Interviewer: How does an antibody grip a site that mixes greasy side chains with charges of both signs? The target is a bacterial response regulator transcription factor, possibly just one domain of it, and the binder is an Fv, numbered sequentially along each chain.

Target: MDSNPVSNPRILVVLEDDSLFAILSYKLERQGFQVSRASDGIQALERMEQQYFELLLIDILIQKLDGFQVMREIQQREQVQEPGAMVVISAREDEDDILSAFRLGCVDYVTIPFSINVLIARLYNALKHVQHSPVRTG

Starting binder: VH: QVQLQESGPGLVKPSETLSLTCTVSGYSSTSYNVFNWIRQPFGKGLEWMGYIWPNGQTKFNPSLKNRVTISRDTSKNQFSLKLSSVTAADTAVYYCARSLFDGTIDYWGQGTTVTVSS VL: DIQMTQSPSSLSASVGDRVTITCRASQDISESLNWYQQKPGKAPKLLIYYAFFLQSGVPSRFSGSGSGTDYTFTISSLQPEDIATYFCQQSYHSSRTFGGGTKLEIK

Co-folded model of the target and the binder:
Amino acid sequence: MDSNPVSNPRILVVLEDDSLFAILSYKLERQGFQVSRASDGIQALERMEQQYFELLLIDILIQKLDGFQVMREIQQREQVQEPGAMVVISAREDEDDILSAFRLGCVDYVTIPFSINVLIARLYNALKHVQHSPVRTG
Amino acid sequence: QVQLQESGPGLVKPSETLSLTCTVSGYSSTSYNVFNWIRQPFGKGLEWMGYIWPNGQTKFNPSLKNRVTISRDTSKNQFSLKLSSVTAADTAVYYCARSLFDGTIDYWGQGTTVTVSS
Amino acid sequence: DIQMTQSPSSLSASVGDRVTITCRASQDISESLNWYQQKPGKAPKLLIYYAFFLQSGVPSRFSGSGSGTDYTFTISSLQPEDIATYFCQQSYHSSRTFGGGTKLEIK
């Protein structure tokens, strides 16, 4: 289905590494994204309680609550505004981990190492799955 | 802060295998610590040799013609370089280094000199 | 492999001068370029990453610019401690490559 991307889509980037975030934020802002950051799992949930995001980009290996725990909490907490689409980044390549992320509702699972330009293309593809209302699976 | 220290023999005979170890400390075991080997012949430029991710994935400089192996021992916080079939052209200072997965190298070891000589 | 052509190969300047070093990539590297300083007998040190970003703890007199294939490293006011060799490095392609280096000396 052809989609018109949301003008200035809001993305929450959940990453611990400051340098990687700086690079991603730079690239995403030049593409018209409104970029917000969370550096750990608790902060990610707090952001999503305060605001809707068209995209969530989340690393599994983050502090306080890992990415799987965050995705589970999104489905369980009514005060959390479920993002339009979730994309996972992870060094974990095990089939069970990948399948678990998809069962929790992610639309793409990007293994490390990855190209930043390819990640951005996958985020645009994930936007095509965002309908103007939240999509829930579960 | 990340600290890296190279160790291994400083002298290697031609046709043998150069073997070095890097001991790493002061980092989180998160997915973004990519470990590299870089070398520098005396008075010359830097040559990237390859990297290894914490999950074991590797990439190598194709100009080294598959002579390079990089491996890790997570129980010892170590990663290793093997360079086979060495010649005098492999005489250099060898650095281990931490990078982000995008290739930005932000922590370097002190370097260790390896001489290939009969 | 992506070739990195760095110029000049050596440079002599006075304290207080503006110093400019350039790096040209053989193809578009989408700002995936880093700058390193190597003092004699020492390991390289990261100064600038992703063409523009200043590494933590690096003085603000260092800066980077550029896009596509052409990148520039600048020291706005040269200091005596800036005597070093400077290298660019592309990180666009998984096979990382370095420029040939620029040896900077003080007159």
């Amino acid at each position: 289905m052809d989609s018109n991307p949301v003008s200035n889509p809001r993305i929450l980037v959940v990453l611990e590494d400051d340098s990687l975030f700086a690079i991603l934020s730079y690239k995403l802002e030049r593409q018209g994204f409104q970029v917000s950051r969370a550096s750990d799992g608790i902060q990610a949930l707090e952001r999503m309680e305060q605001q809707y995001f068209e995209l969530l980009l989340i690393d599994i290996l983050i502090q306080k609550l890992d990415g799987f725990q965050v995705m589970r909490e999104i489905q369980q907490r009514e005060q959390v505004q479920e993002p339009g689409a979730m994309v996972v980044i992870s060094a974990r390549e095990d089939e069970d981990d990948i399948l678990s992320a998809f069962r929790l509702g992610c639309v793409d699972y990007v293994t490390i190492p990855f190209s930043i330009n390819v990640l951005i293309a996958r985020l645009y593809n994930a936007l095509k799955h965002v309908q103007h209302s939240p999509v829930r699976t579960g | 802060q990340v600290q890296l220290q190279e160790s291994g023999p400083g002298l290697v005979k031609p046709s043998e295998t150069l073997s070095l170890t890097c001991t790493v400390s002061g980092y989180s075991s998160t997915s973004y610590n990519v470990f590299n080997w870089i070398r520098q012949p005396f008075g010359k430029g830097l040559e990237w040799m390859g990297y290894i991710w914490p999950n074991g994935q590797t990439k190598f400089n194709p100009s080294l013609k598959n002579r390079v192996t990089i491996s890790r021992d997570t129980s010892k916080n170590q990663f290793s370089l093997k360079l086979s079939s060495v010649t005098a052209a492999d005489t250099a200072v060898y650095y281990c280094a931490r990078s982000l997965f995008d290739g930005t190298i932000d922590y370097w070891g002190q370097g260790t000199t390896v001489t290939v000589s009969s | 492999d992506i070739q990195m052509t760095q110029s000049p190969s050596s440079l002599s300047a006075s304290v207080g001068d503006r110093v400019t070093i350039t790096c040209r990539a053989s193809q578009d590297i989408s700002e995936s370029l880093n700058w390193y300083q190597q003092k004699p007998g020492k390991a390289p040190k990261l100064l600038i990453y992703y063409a523009f970003f200043l590494q933590s703890g690096v003085p603000s007199r260092f800066s980077g610019s550029g896009s596509g294939t052409d990148y520039t490293f600048t020291i706005s006011s040269l200091q005596p401690e800036d005597i070093a060799t400077y290298f660019c490095q592309q990180s666009y392609h998984s096979s990382r490559t370095f420029g040939g280096g620029t040896k900077l000396e003080i007159k």

Designer: Nonpolar patches need close-fitting cover, and nearby charges need partners or water. At the start, VH meets target Leu20, Asp59 and the Ile112 to Phe114 loop, while VL lies along the helix bearing Ile23, Tyr26 and Lys27. All structures and binding changes here are computed predictions, not observations.

Interviewer: Taking the best design so far as the parent each time, what does VH p.Phe101Lys do?

Designer: It ranks worse. The CDR-H3 phenylalanine rests against target Leu20 and Phe114, and with lysine no reliable binding pose emerges. A charged tip probably suits that greasy patch poorly.

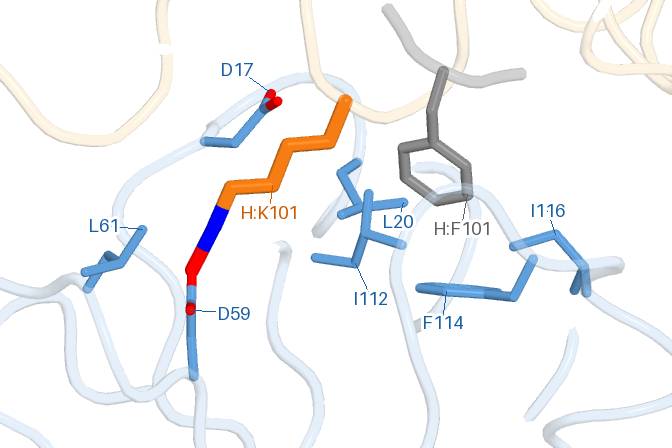
VH p.Phe101Lys near target Leu20, Ile112 and Phe114, with the old side chain gray, the new one orange and target residues blue. Only one of the repeated predictions is pictured each time, with dashes for its possible hydrogen bonds; the text goes by what most predictions agree on, which may be fewer bonds.

Interviewer: And next door, VH p.Leu100Phe?

Designer: The predicted effect is negative. Leucine touches target Ser19, and the phenylalanine variant has no dependable pose. A rigid ring may be too bulky there.

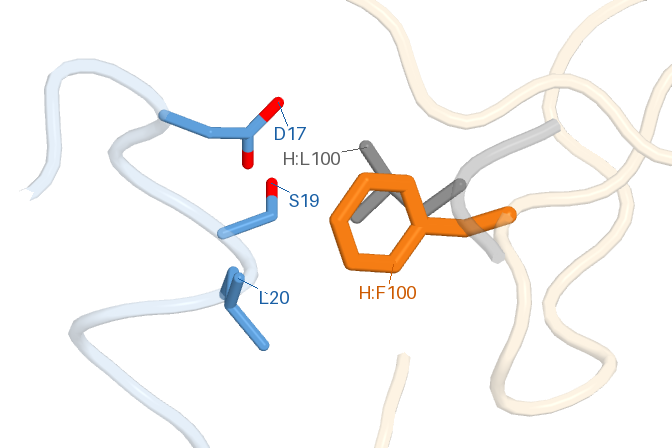
VH p.Leu100Phe with target Asp17, Ser19 and Leu20.

Interviewer: What about VH p.Phe101Leu?

Designer: It scores below the parent. Leucine stays hydrophobic, yet its placement is uncertain, which suggests that covering target Leu20 and Phe114 takes more than greasiness.

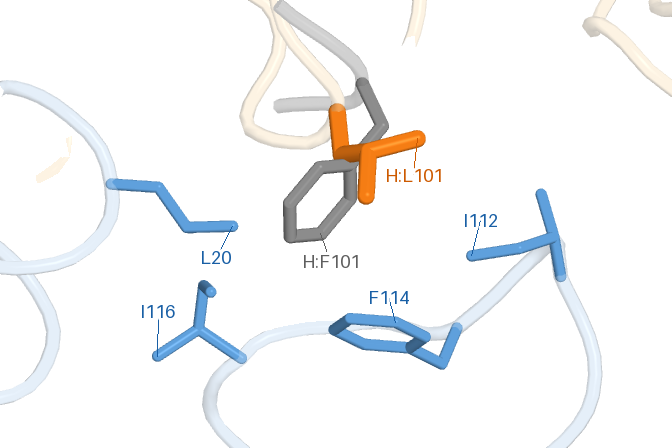
VH p.Phe101Leu with target Leu20, Ile112 and Phe114.

Interviewer: How does VH p.Phe101Arg fare?

Designer: The calculation disfavors it and offers no trustworthy pose. Arginine has a flat end, but a charged one, presumably a poor substitute for the ring against target Leu20 and Phe114.

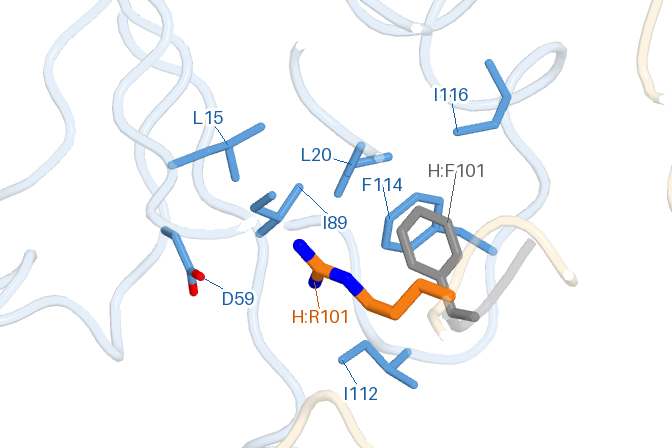
VH p.Phe101Arg with target Leu20, Asp59, Ile112 and Phe114.

Interviewer: Over in CDR-L1, what of VL p.Ser30Gly?

Designer: It ranks worse. Serine only grazes target Lys27 and Asn117, and the glycine variant cannot be placed with confidence. Losing the hydroxyl or loosening the loop could be responsible.

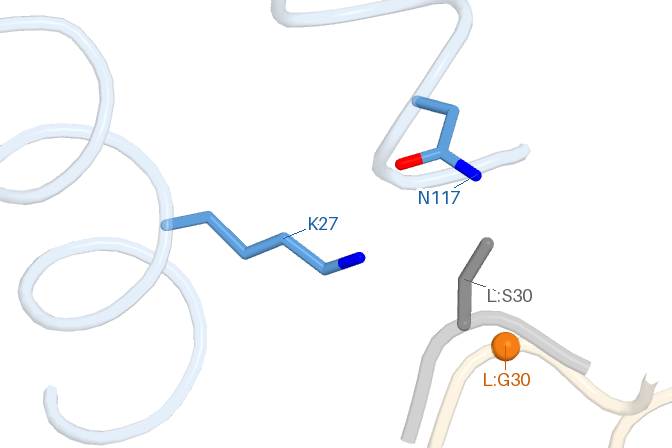
VL p.Ser30Gly with target Lys27 and Asn117.

Interviewer: And VL p.Ser30Asp?

Designer: The predicted effect is positive, so this becomes the parent. Those faint contacts turn into a salt bridge with target Lys27 and a hydrogen bond to Asn117, both natural roles for a carboxylate. Elsewhere, VH Thr30 gains a hydrogen bond to target Glu16, and VH Tyr32 reaches Leu61 and Ala91, so the benefit may not be purely local.

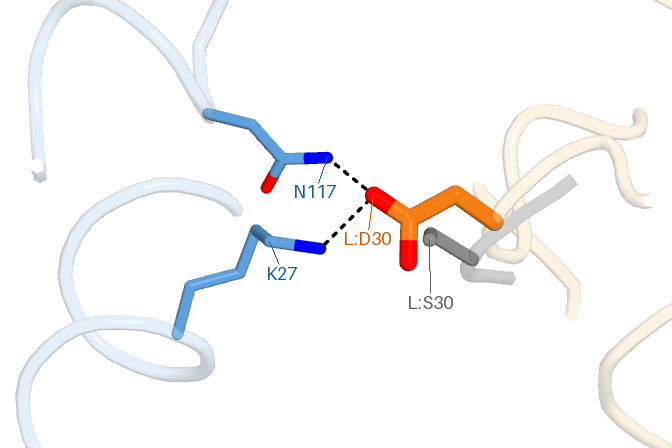
VL p.Ser30Asp with target Lys27 and Asn117.

Interviewer: In CDR-H2, what does VH p.Trp53Tyr do?

Designer: It is predicted to be tolerated, ranking about level, and the parent stays. Tryptophan covers target Ile112 and Pro113, while the smaller tyrosine keeps only Pro113, apparently at little cost.

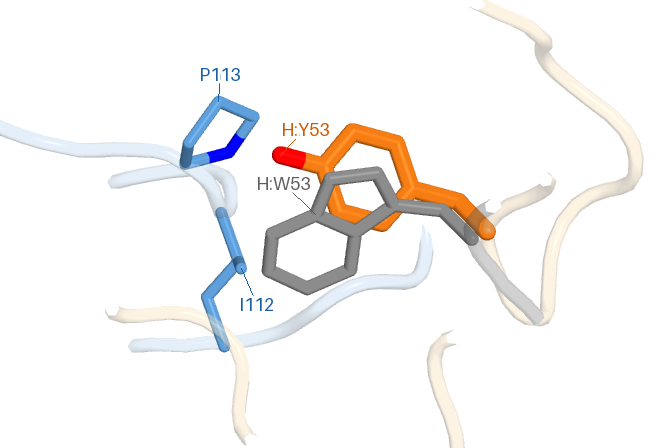
VH p.Trp53Tyr with target Ile112 and Pro113.

Interviewer: What happens to VH p.Phe101Leu on this parent?

Designer: It scores below it. Leucine keeps target Phe114 and picks up Ile112 but lets go of Leu20, while VH Gln57 gains contact with Pro113. I infer that the larger ring spans the patch better.

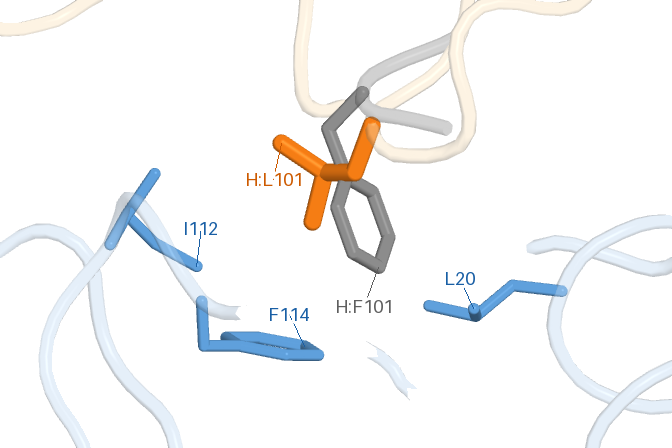
VH p.Phe101Leu with target Leu20, Ile112 and Phe114.

Interviewer: What about the framework change VL p.Tyr49Lys?

Designer: It is predicted to be severely damaging. Tyrosine lies against target Ser19 and Ile23, and lysine leaves no credible pose. A flexible, charged chain probably cannot replace that flat cover.

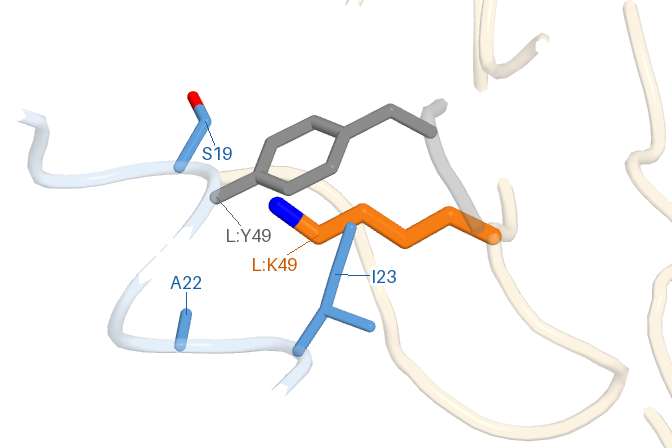
VL p.Tyr49Lys with target Ser19, Ala22 and Ile23.

Interviewer: And VL p.Phe53Trp, in CDR-L2?

Designer: It ranks far worse. Phenylalanine nestles against target Ala22, Ile23 and Tyr26. Tryptophan yields no reliable pose, perhaps because its double ring overfills the space.

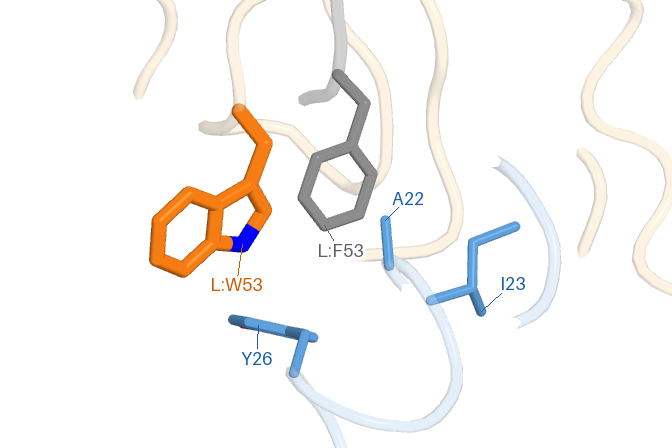
VL p.Phe53Trp with target Ala22, Ile23 and Tyr26.

Interviewer: How about VL p.Phe53Asp?

Designer: It is strongly disfavored by the calculation, also without a settled pose. Aspartate would bring charge to that same largely nonpolar surface. Together, these variants suggest that both size and hydrophobicity matter here.

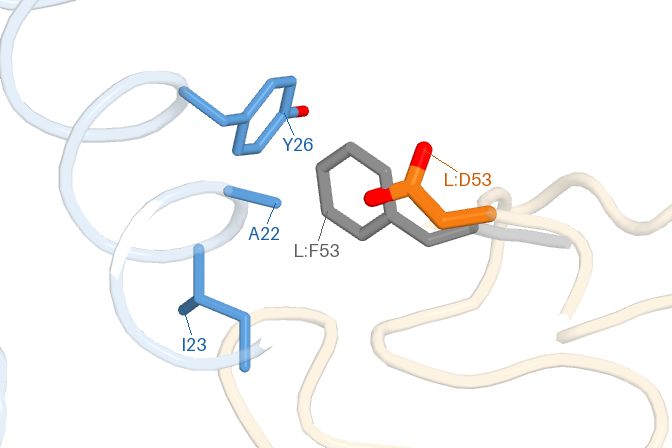
VL p.Phe53Asp, laid onto the earlier design's pose, with target Ala22, Ile23 and Tyr26.

Interviewer: Back in CDR-H3, what does VH p.Asp102Thr do?

Designer: It is predicted to be advantageous and is carried forward. Aspartate merely brushes target Ile23, whereas threonine sits against Ile116. Trading a charge for a methyl-bearing side chain plausibly suits these isoleucines, even though VH Tyr32 loses contact with target Leu61.

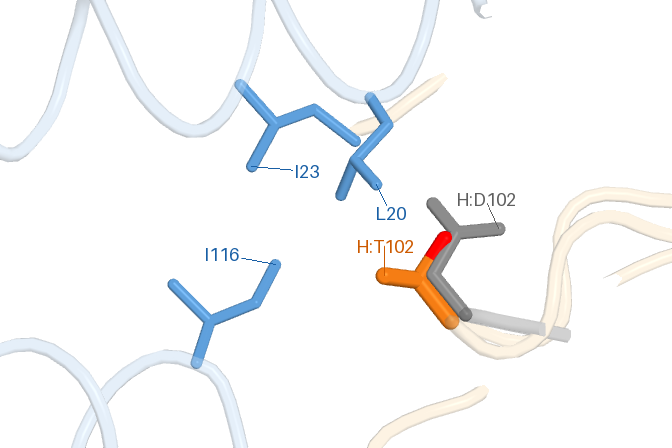
VH p.Asp102Thr with target Leu20, Ile23 and Ile116.

Interviewer: And VL p.Gln55Phe?

Designer: The predicted effect is neutral, so the parent keeps glutamine. That CDR-L2 residue only skims target Ser19, and the ring finds no lasting contact, so it seems to have nothing to bury.

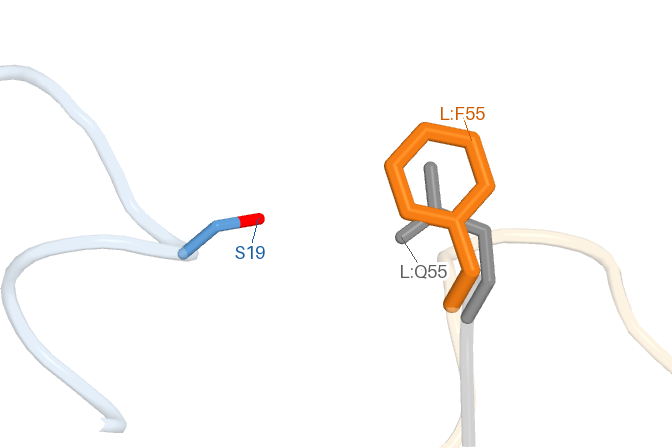
VL p.Gln55Phe with target Ser19.

Interviewer: What does VL p.Tyr50Arg do?

Designer: It scores far below the parent. This CDR-L2 tyrosine contacts target Ile23, Tyr26 and Lys27, and also hydrogen-bonds to the lysine. Arginine gives no dependable pose; it likely sacrifices that fit while putting like charges together.

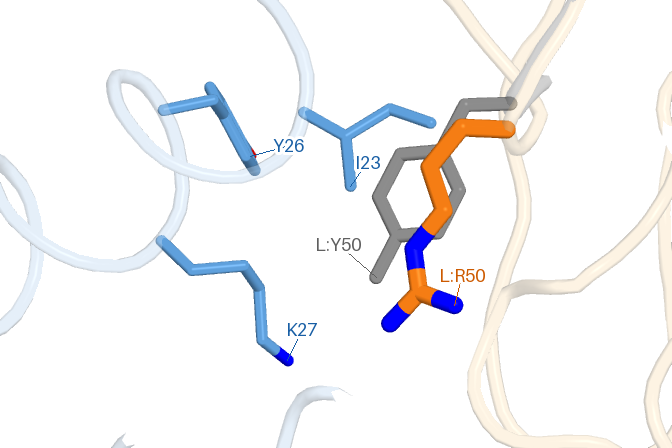
VL p.Tyr50Arg with target Ile23, Tyr26 and Lys27.

Interviewer: How does VH p.Trp53Tyr fare now that VH Thr102 is present?

Designer: It ranks better and becomes the parent. As before, tyrosine keeps target Pro113 and gives up Ile112, so the contacts do not explain the gain. A change's predicted value can evidently depend on its background.

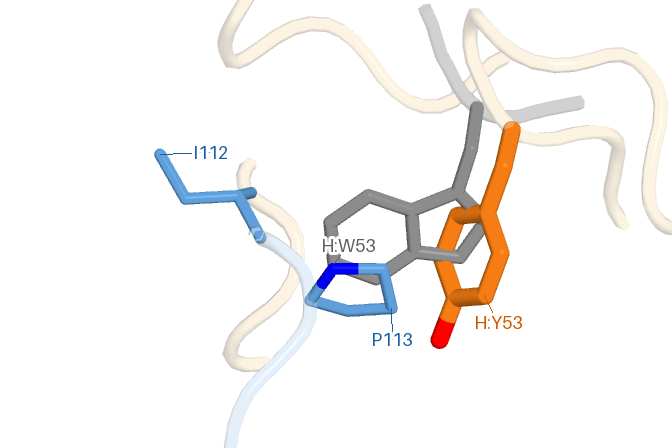
VH p.Trp53Tyr with target Ile112 and Pro113.

Interviewer: What about VH p.Thr30Ser, in CDR-H1?

Designer: It scores about level and is not kept. In this parent, threonine has no persistent target contact, and serine makes none either, so the lost methyl probably matters little.

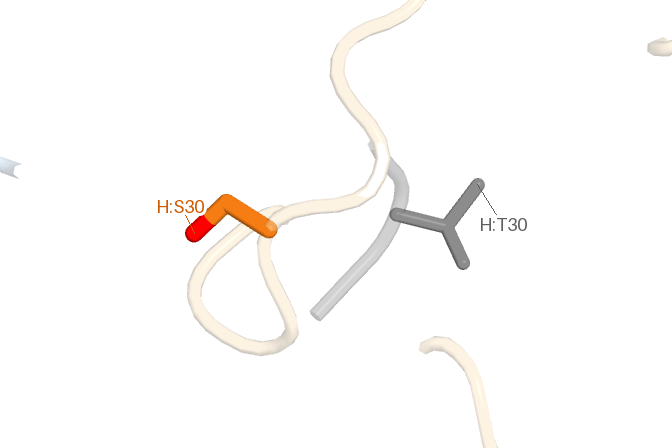
VH p.Thr30Ser, with the old binder laid onto the new pose and no target residue close enough to draw.

Interviewer: And VH p.Gly103Val, in CDR-H3?

Designer: The calculation disfavors it. Glycine has no stable target contact and valine reaches Ile23, but VH Tyr32 loses target Asp17 and VH Phe101 loses Pro113. The branched side chain may shift the loop, costing more than it adds.

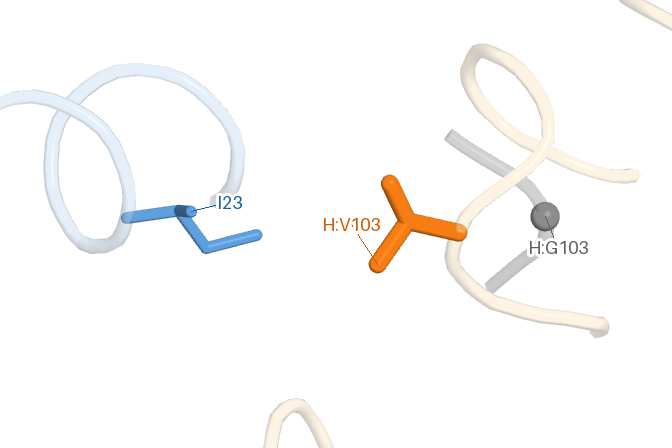
VH p.Gly103Val with target Ile23.

Interviewer: Which design comes out best overall?

Designer: The one combining VL p.Ser30Asp with VH p.Trp53Tyr/p.Asp102Thr. It ranks far better than the start, and its predicted interface is moderately confident.

Its sequence: VH: QVQLQESGPGLVKPSETLSLTCTVSGYSSTSYNVFNWIRQPFGKGLEWMGYIYPNGQTKFNPSLKNRVTISRDTSKNQFSLKLSSVTAADTAVYYCARSLFTGTIDYWGQGTTVTVSS VL: DIQMTQSPSSLSASVGDRVTITCRASQDIDESLNWYQQKPGKAPKLLIYYAFFLQSGVPSRFSGSGSGTDYTFTISSLQPEDIATYFCQQSYHSSRTFGGGTKLEIK

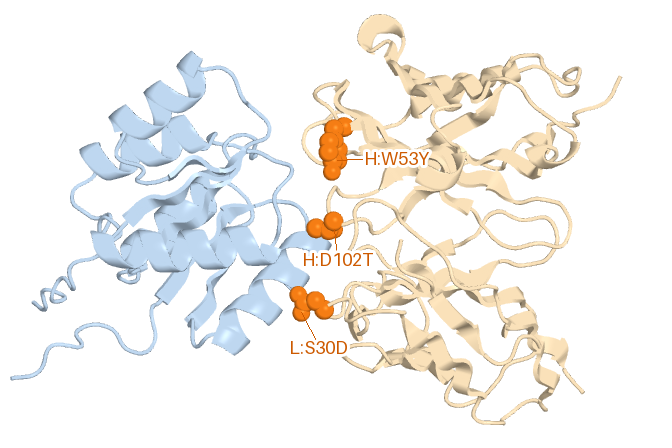
The whole final complex, with the target pale blue, the binder pale orange and side chains that differ from the start as orange spheres.

Interviewer: So what does this target want from a binder?

Designer: The predictions favor an aromatic core with polar partners around it. VH Phe101 spans target Leu20 and Ile112 to Phe114, while VL Tyr49, Tyr50 and Phe53 cover the helix around Ile23 and Tyr26. VH Tyr32 and VL Phe52 add rings, though no variant probes them.

Around that core, the calculation prefers an acid at VL 30 for target Lys27 and Asn117, a small uncharged threonine at VH 102 against Ile116 and, in that background, tyrosine at VH 53 over Pro113. It argues against swapping the core rings for charged residues, shrinking VH Phe101, putting glycine at VL 30, and adding bulk at VL 53, VH 100 or VH 103.